A protein surface that mixes aromatic rings with charged groups poses a double problem: a partner must cover the rings closely enough to displace water, yet leave each charge either solvated or paired. The site considered here, on a DUF2493 domain-containing protein from Pseudonocardiaceae, was such a surface, formed by a helix and its neighbouring strands and loops.

Target sequence: MTRSRILVTGSRDWMDQPFIEYILATWRRHYPDAVLVHGDCRGADRMAGEIWSHWGLPVEAHPADWGTHGHAAGPRRNQRMVTLGADICLAFLTPSSRGTRHCAQLAEAAGIPVYRYVPEESP

Starting minibinder, 68 residues: SLPEVYKTAREIFSKAKELKKKEGKEIVRKEFLKVAGEVLEKLKGSKKLSNKARALMNVSYQVLFLAP

In silico complex, binder last:
Amino acid sequence: MTRSRILVTGSRDWMDQPFIEYILATWRRHYPDAVLVHGDCRGADRMAGEIWSHWGLPVEAHPADWGTHGHAAGPRRNQRMVTLGADICLAFLTPSSRGTRHCAQLAEAAGIPVYRYVPEESP
Amino acid sequence: SLPEVYKTAREIFSKAKELKKKEGKEIVRKEFLKVAGEVLEKLKGSKKLSNKARALMNVSYQVLFLAP
Repeated sequence: MTRSRILVTGSRDWMDQPFIEYILATWRRHYPDAVLVHGDCRGADRMAGEIWSHWGLPVEAHPADWGTHGHAAGPRRNQRMVTLGADICLAFLTPSSRGTRHCAQLAEAAGIPVYRYVPEESP
Repeated sequence: SLPEVYKTAREIFSKAKELKKKEGKEIVRKEFLKVAGEVLEKLKGSKKLSNKARALMNVSYQVLFLAP
């Protein structure tokens, strides 16, 4: 029996870590031993990984190779994560979230259920 | 308050999960939506609290009723 996989993609300017924690805690009640997969960007990705790791659960980080691929590194890393597969994708979006939208779109095209979350309006 | 919204969302989720073990999924879904709607109505005077409550209720619904 393989572990369930939760793919997280999130914006670099996401600020509300307690909200991410609540979302993850709620999904954990359904996938209690899942591996959390993320692109290792600052912001929502690292917040999610830190929360999951703090709970003692496995994290699979996929940093982009900016040195090798430049501006193409992010899209290539997103495709790799999606190709490896996931049971669900959780997307934490802000208005400026181009890479997050790209990853969510790739997951959706691959048949992975995508759940999108936005920040509360007030700064 | 925002902490009270999180607490309420956790309580609603836990009750719905227990009822799902004992009752039909569709009955629990209807009851969940009724309670969630009441919470959202009480908060409509604050857009910040309403948006947060909606998001918390949405994830509960997704996990309880939509998750693969």

The binder faced the site with its first and third helices and its C-terminal loop. Each round made one mutation in the working design, the best variant up to that point, and compared the two. Nothing was measured; all structures and effects on binding were computed.

## Round 1: S14Y

Binder S14, in the first helix, hydrogen-bonded to target R29. For S14Y, the model expected binding to fall sharply. The variant could not be placed reliably on the target. Tyrosine kept a hydroxyl but carried it much farther from the backbone, probably too far to preserve the bond.

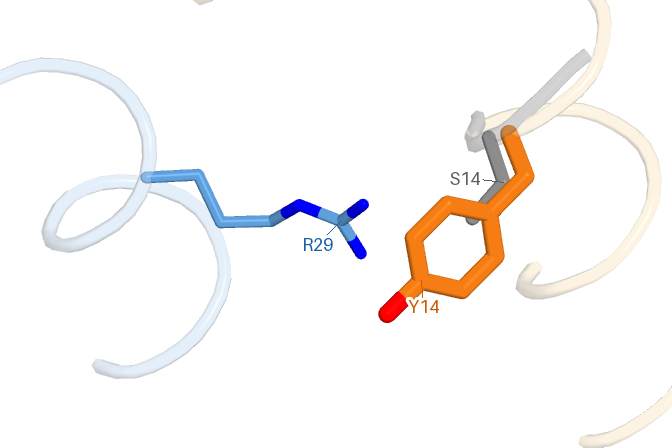
S14Y overlaid on the earlier pose near target R29, with the old side chain gray, the new one orange and target residues blue. In every panel, a dashed line is a polar contact in that particular model; the description keeps to bonds found in a majority of the models.

## Round 2: A55L

Binder A55, in the third helix, rested against target F19. With A55L in place, predicted binding dropped steeply. Leucine still touched F19, so the contacts alone did not explain the loss. A space suited to a methyl group may have accepted the larger side chain only with strain.

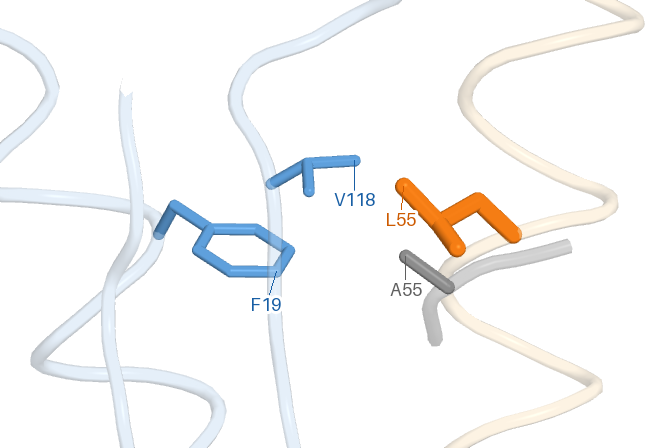
A55L beside target F19 and V118.

## Round 3: K48H

Binder K48, also in the third helix, only grazed target E120. The prediction marked K48H as strongly affinity-reducing. No dependable binding arrangement emerged. So slight a contact hardly accounted for this, although lysine may have offered a longer-range attraction to the acidic loop that a mostly neutral histidine could not.

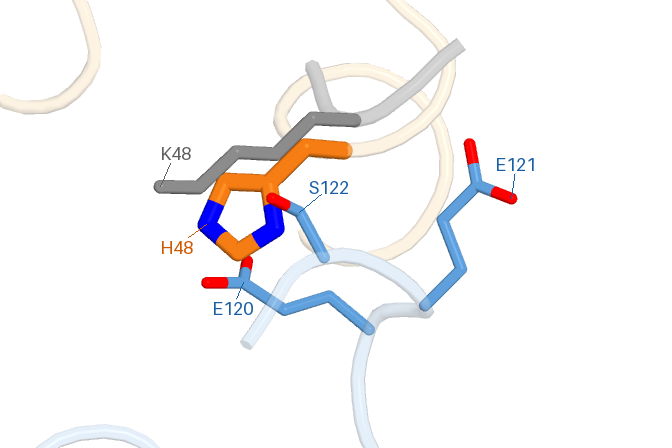
K48H overlaid on the earlier pose near target E120, E121 and S122.

## Round 4: P68Y

The binder's last residue, P68, lay against target I88 and made backbone hydrogen bonds to target H30 and Y31. For P68Y, much weaker binding was expected. The position of the variant was uncertain. Proline's compact, constrained ring may have seated the chain end in a way that tyrosine could not reproduce.

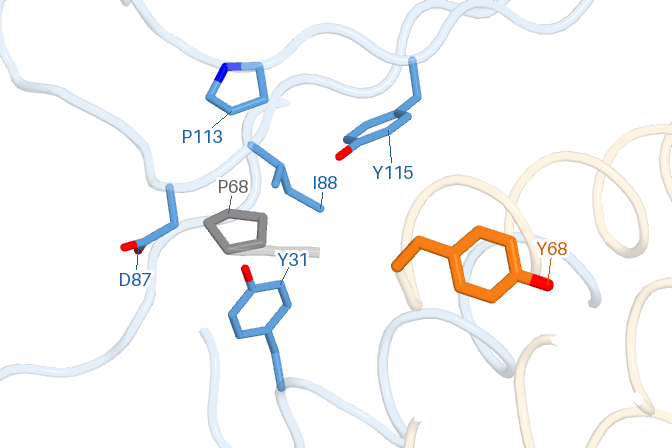
P68Y overlaid on the earlier pose among target Y31, D87, I88, P113 and Y115.

## Round 5: V63L

Binder V63, late in the third helix, nestled against target T26 and W27. With leucine there, computed binding fell heavily. The model settled on no convincing complex. Since both side chains are nonpolar, shape was the likelier cause: leucine reaches farther and branches one carbon later than valine.

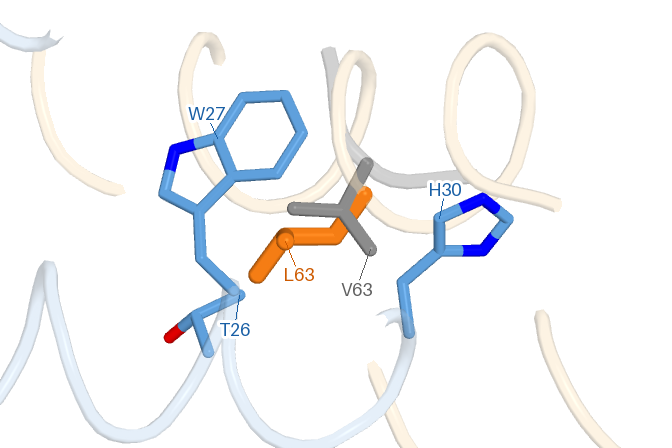
V63L overlaid on the earlier pose beside target T26, W27 and H30.

## Round 6: V59Y

Binder V59 sat in the third helix at the heart of the interface, touching target Y22, I23, T26, W27 and Y117. V59Y was predicted to be severely affinity-reducing.

The tyrosine met target F19, I23 and Y117, and other contacts shifted. Binder Y6 gained target P18 and F19, and binder K17 gained target R29. However, binder A55 left target F19, and binder Q62 lost both its packing and its hydrogen bond with target Y117. The large ring apparently fitted only by unseating its neighbours.

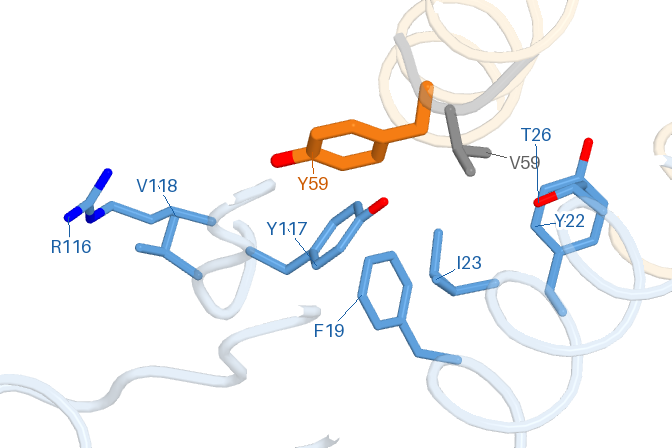
V59Y among target F19, Y22, I23, T26 and Y117.

## Round 7: V59I

V59I added just one methylene group to the same binder valine, between the target's helix and its Y117. Here the model expected a large fall in binding. It gave no trustworthy pose. Isoleucine retained valine's branching and nonpolar character, so this result, together with that for tyrosine, suggested a space with almost no spare volume.

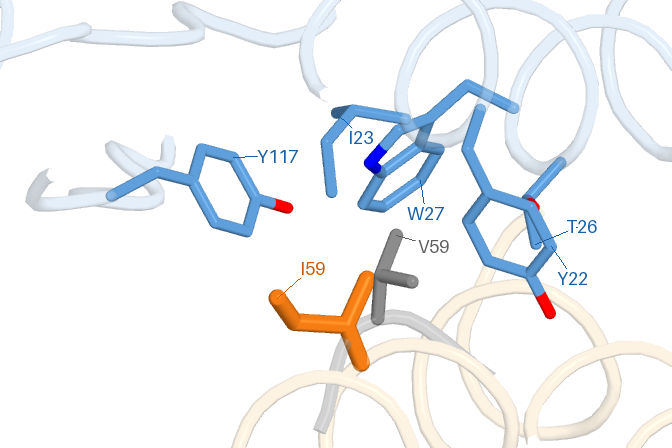
V59I overlaid on the earlier pose among target Y22, I23, T26, W27 and Y117.

## Round 8: F13Q

Binder F13, in the first helix, covered target T26 and R29. With F13Q in place, predicted binding was far weaker. The new contacts could not be assigned with confidence. A flexible, polar amide was probably a poor substitute for a broad ring against threonine's methyl group and the arginine side chain.

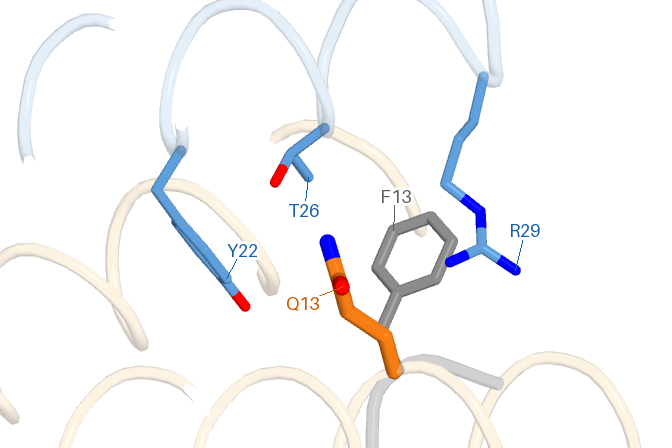
F13Q overlaid on the earlier pose near target Y22, T26 and R29.

## Round 9: L2F

Binder L2, at the start of the first helix, had no lasting contact with the target. The calculation classed L2F as strongly affinity-reducing. The phenylalanine merely brushed target P18, while binder V59 lost contact with target Y117. Extra bulk at the edge may have shifted the binder at the expense of central packing.

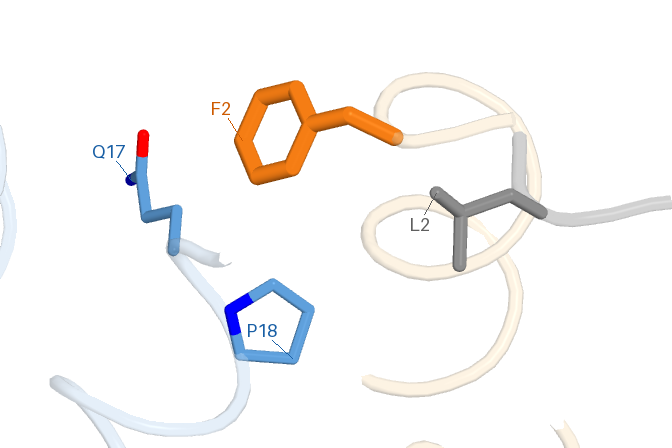
L2F near target Q17 and P18, with the old binder overlaid on the new pose.

## Round 10: A9R

Binder A9, in the first helix, pressed its methyl group against target Y22. For A9R, the model expected binding to decline greatly.

The arginine hydrogen-bonded to the backbone of target Y22 and to T26, against which it also packed. But it brought positive charge close to target R29, and binder V59 lost contact with Y22. Repulsion and disturbed packing plausibly outweighed the added hydrogen bonds. The starting sequence was still the working design.

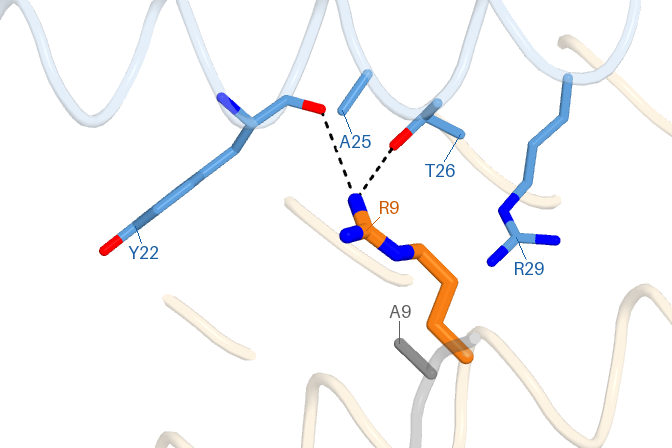
A9R near target Y22, A25, T26 and R29, with the old binder overlaid on the new pose.

## Round 11: K47H

Binder K47, early in the third helix, formed a salt bridge with target E121. With K47H in place, predicted binding rose, and the mutation entered the working design.

Histidine made no persistent target contact, but binder Y6 now reached target P18 and binder K17 lay against target R29. Exposed salt bridges often contribute little, because water solvates the separate charges well. Releasing this one may have let the first helix settle more closely.

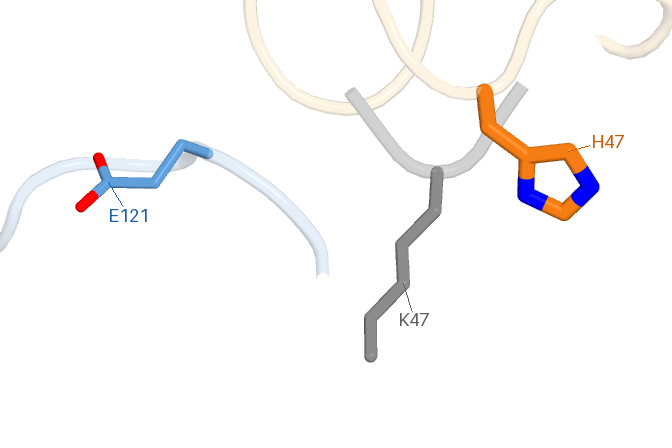
K47H beside target E121.

## Round 12: Y6N

In the new working design, Y6 of the binder's first helix touched target P18, F19 and Y22 and hydrogen-bonded to the F19 backbone. Y6N was computed to be strongly affinity-reducing and was set aside. No well-defined complex resulted. Asparagine could form hydrogen bonds, but probably lacked the reach and ring surface to span this patch.

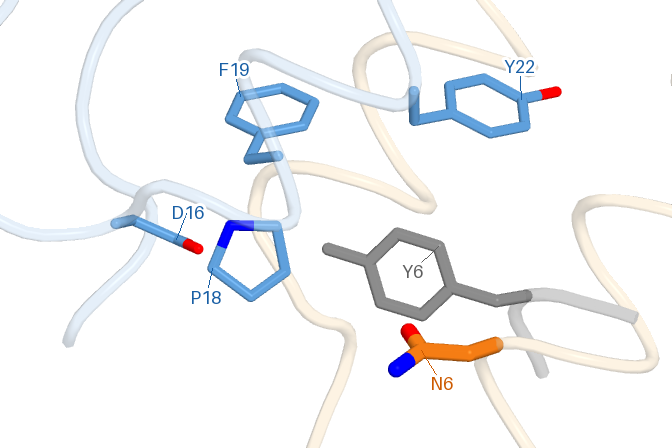
Y6N overlaid on the earlier pose near target D16, P18, F19 and Y22.

## Round 13: V59Y with H47

V59Y was next made in the design carrying H47, where binder V59 touched target Y22, I23, T26 and Y117. The model expected binding to fall far below that of the working design. This time it could not position the variant reliably. The change at position 47 had apparently made no room for a central ring.

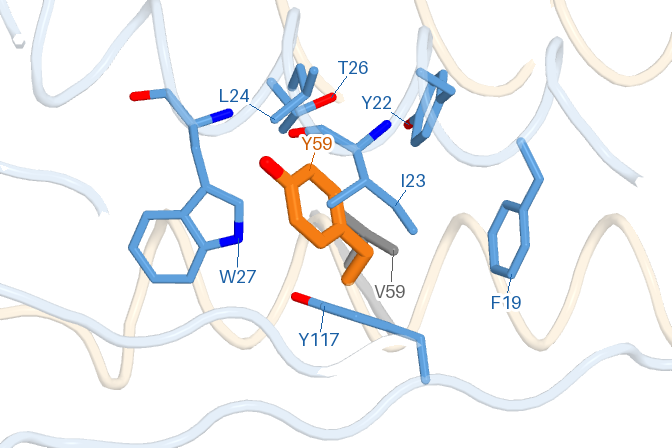
V59Y overlaid on the earlier pose among target F19, Y22, I23, T26, W27 and Y117.

## Round 14: K17F

Binder K17, in the first helix, lay alongside target R29, one positive side chain next to another. With K17F in place, modelled binding strengthened, and F17 joined H47 in the working design.

The phenylalanine kept the contact with R29, which also gained a salt bridge to binder E18. Backbone hydrogen bonds appeared between binder A9 and target Y22 and between binder L66 and target Y115. The ring probably helped by removing a like charge while offering a flat face, against which arginine commonly packs well.

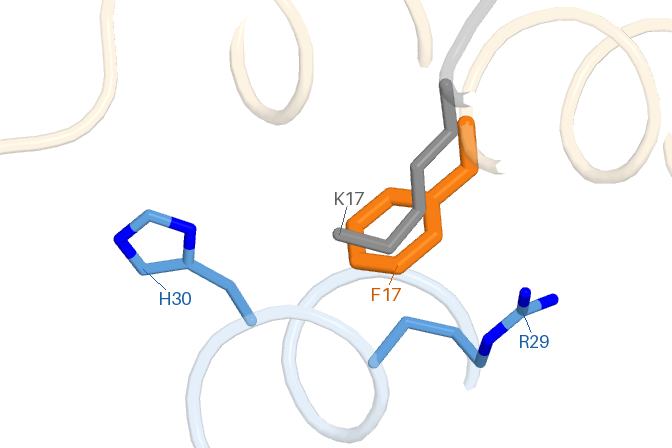
K17F beside target R29 and H30.

## Round 15: S14D

Binder S14 still hydrogen-bonded to target R29. The prediction for S14D was roughly affinity-neutral, and serine was retained.

Aspartate formed a salt bridge with R29, and binder R10 gained hydrogen bonds to target T26 and the Y22 backbone, while binder P68 lost contact with target W27. That loss and the cost of desolvating a carboxylate may have cancelled the gains. Unlike tyrosine, aspartate seemed short enough to fit.

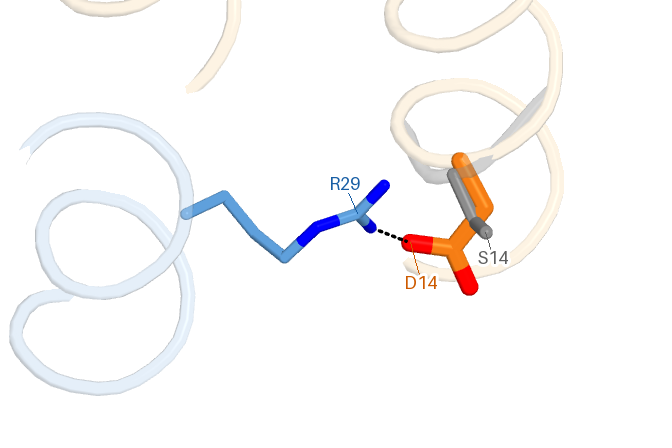
S14D beside target R29.

## Round 16: S60T

Binder S60, in the third helix, hydrogen-bonded to target Y22. For S60T, the model expected binding to fall, so serine stayed. Threonine kept the bond, but the binder's tail loosened: L66 lost its backbone hydrogen bond to target Y115, A67 left target H30, and P68 left target W27. The added methyl group may have nudged the helix enough to displace its end.

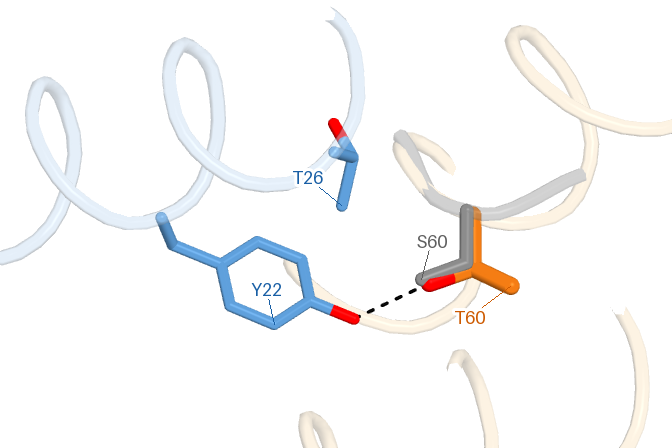
S60T beside target Y22 and T26.

## Round 17: F17W

Binder F17 rested on target R29. With F17W in place, predicted binding stayed about level, and phenylalanine was kept. Tryptophan touched target H30 as well as R29, to no evident advantage. Either ring seemed to supply what mattered here, an uncharged surface beside the arginine.

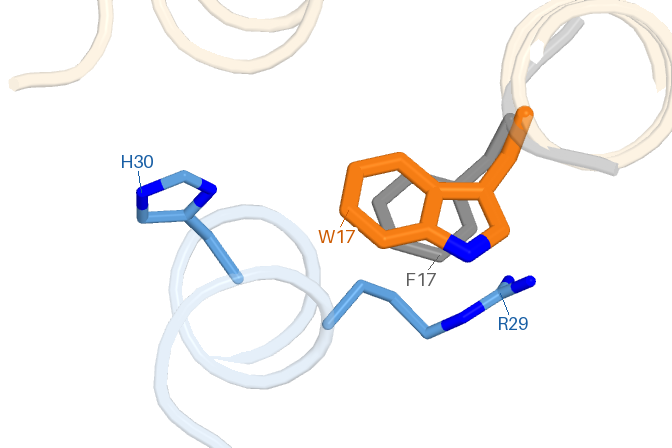
F17W beside target R29 and H30.

## The final design and its site

The best design overall carried K47H and K17F. It was predicted to bind far better than the start, with a confidently modelled interface.

Final sequence: SLPEVYKTAREIFSKAFELKKKEGKEIVRKEFLKVAGEVLEKLKGSHKLSNKARALMNVSYQVLFLAP

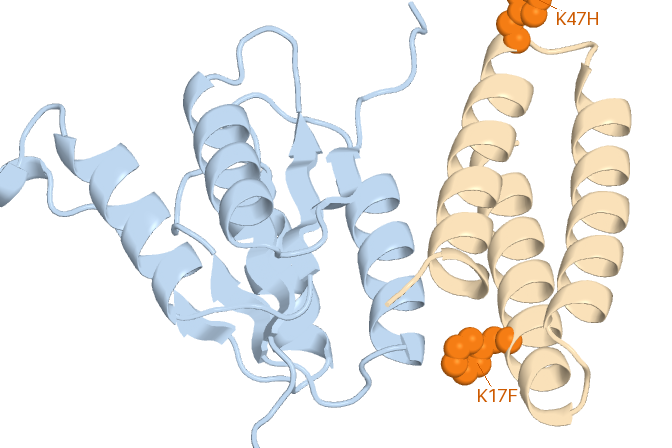
The final complex, with the target pale blue, the binder pale orange and the side chains that differ from the start shown as orange spheres.

The predictions favored small nonpolar side chains along the binder's third helix, where A55, V59 and V63 met target F19, Y22, I23, T26, W27 and Y117. Every enlargement tried at those positions was costly, even by one carbon. Nearby, the binder fared better with serine than threonine at 60, and with proline than tyrosine at 68. Binder K52, paired with target D16 and E120, and binder Q62, bonded to target Y117, also belonged to the interface but were never varied.

On the binder's first helix, the predictions favored aromatic rings at 6 and 13 and alanine over arginine at 9. Target R29 was best met by an aromatic residue at binder position 17 and a short polar one, serine or aspartate, at 14. At the binder's edges, histidine was preferred to lysine at 47, lysine to histidine at 48, and leucine to phenylalanine at 2.

The features to avoid, by these predictions, were extra bulk in the centre, polar replacements for the contacting rings, and positive charge near target R29. An added hydrogen bond or salt bridge was no assurance of stronger predicted binding when packing was lost elsewhere.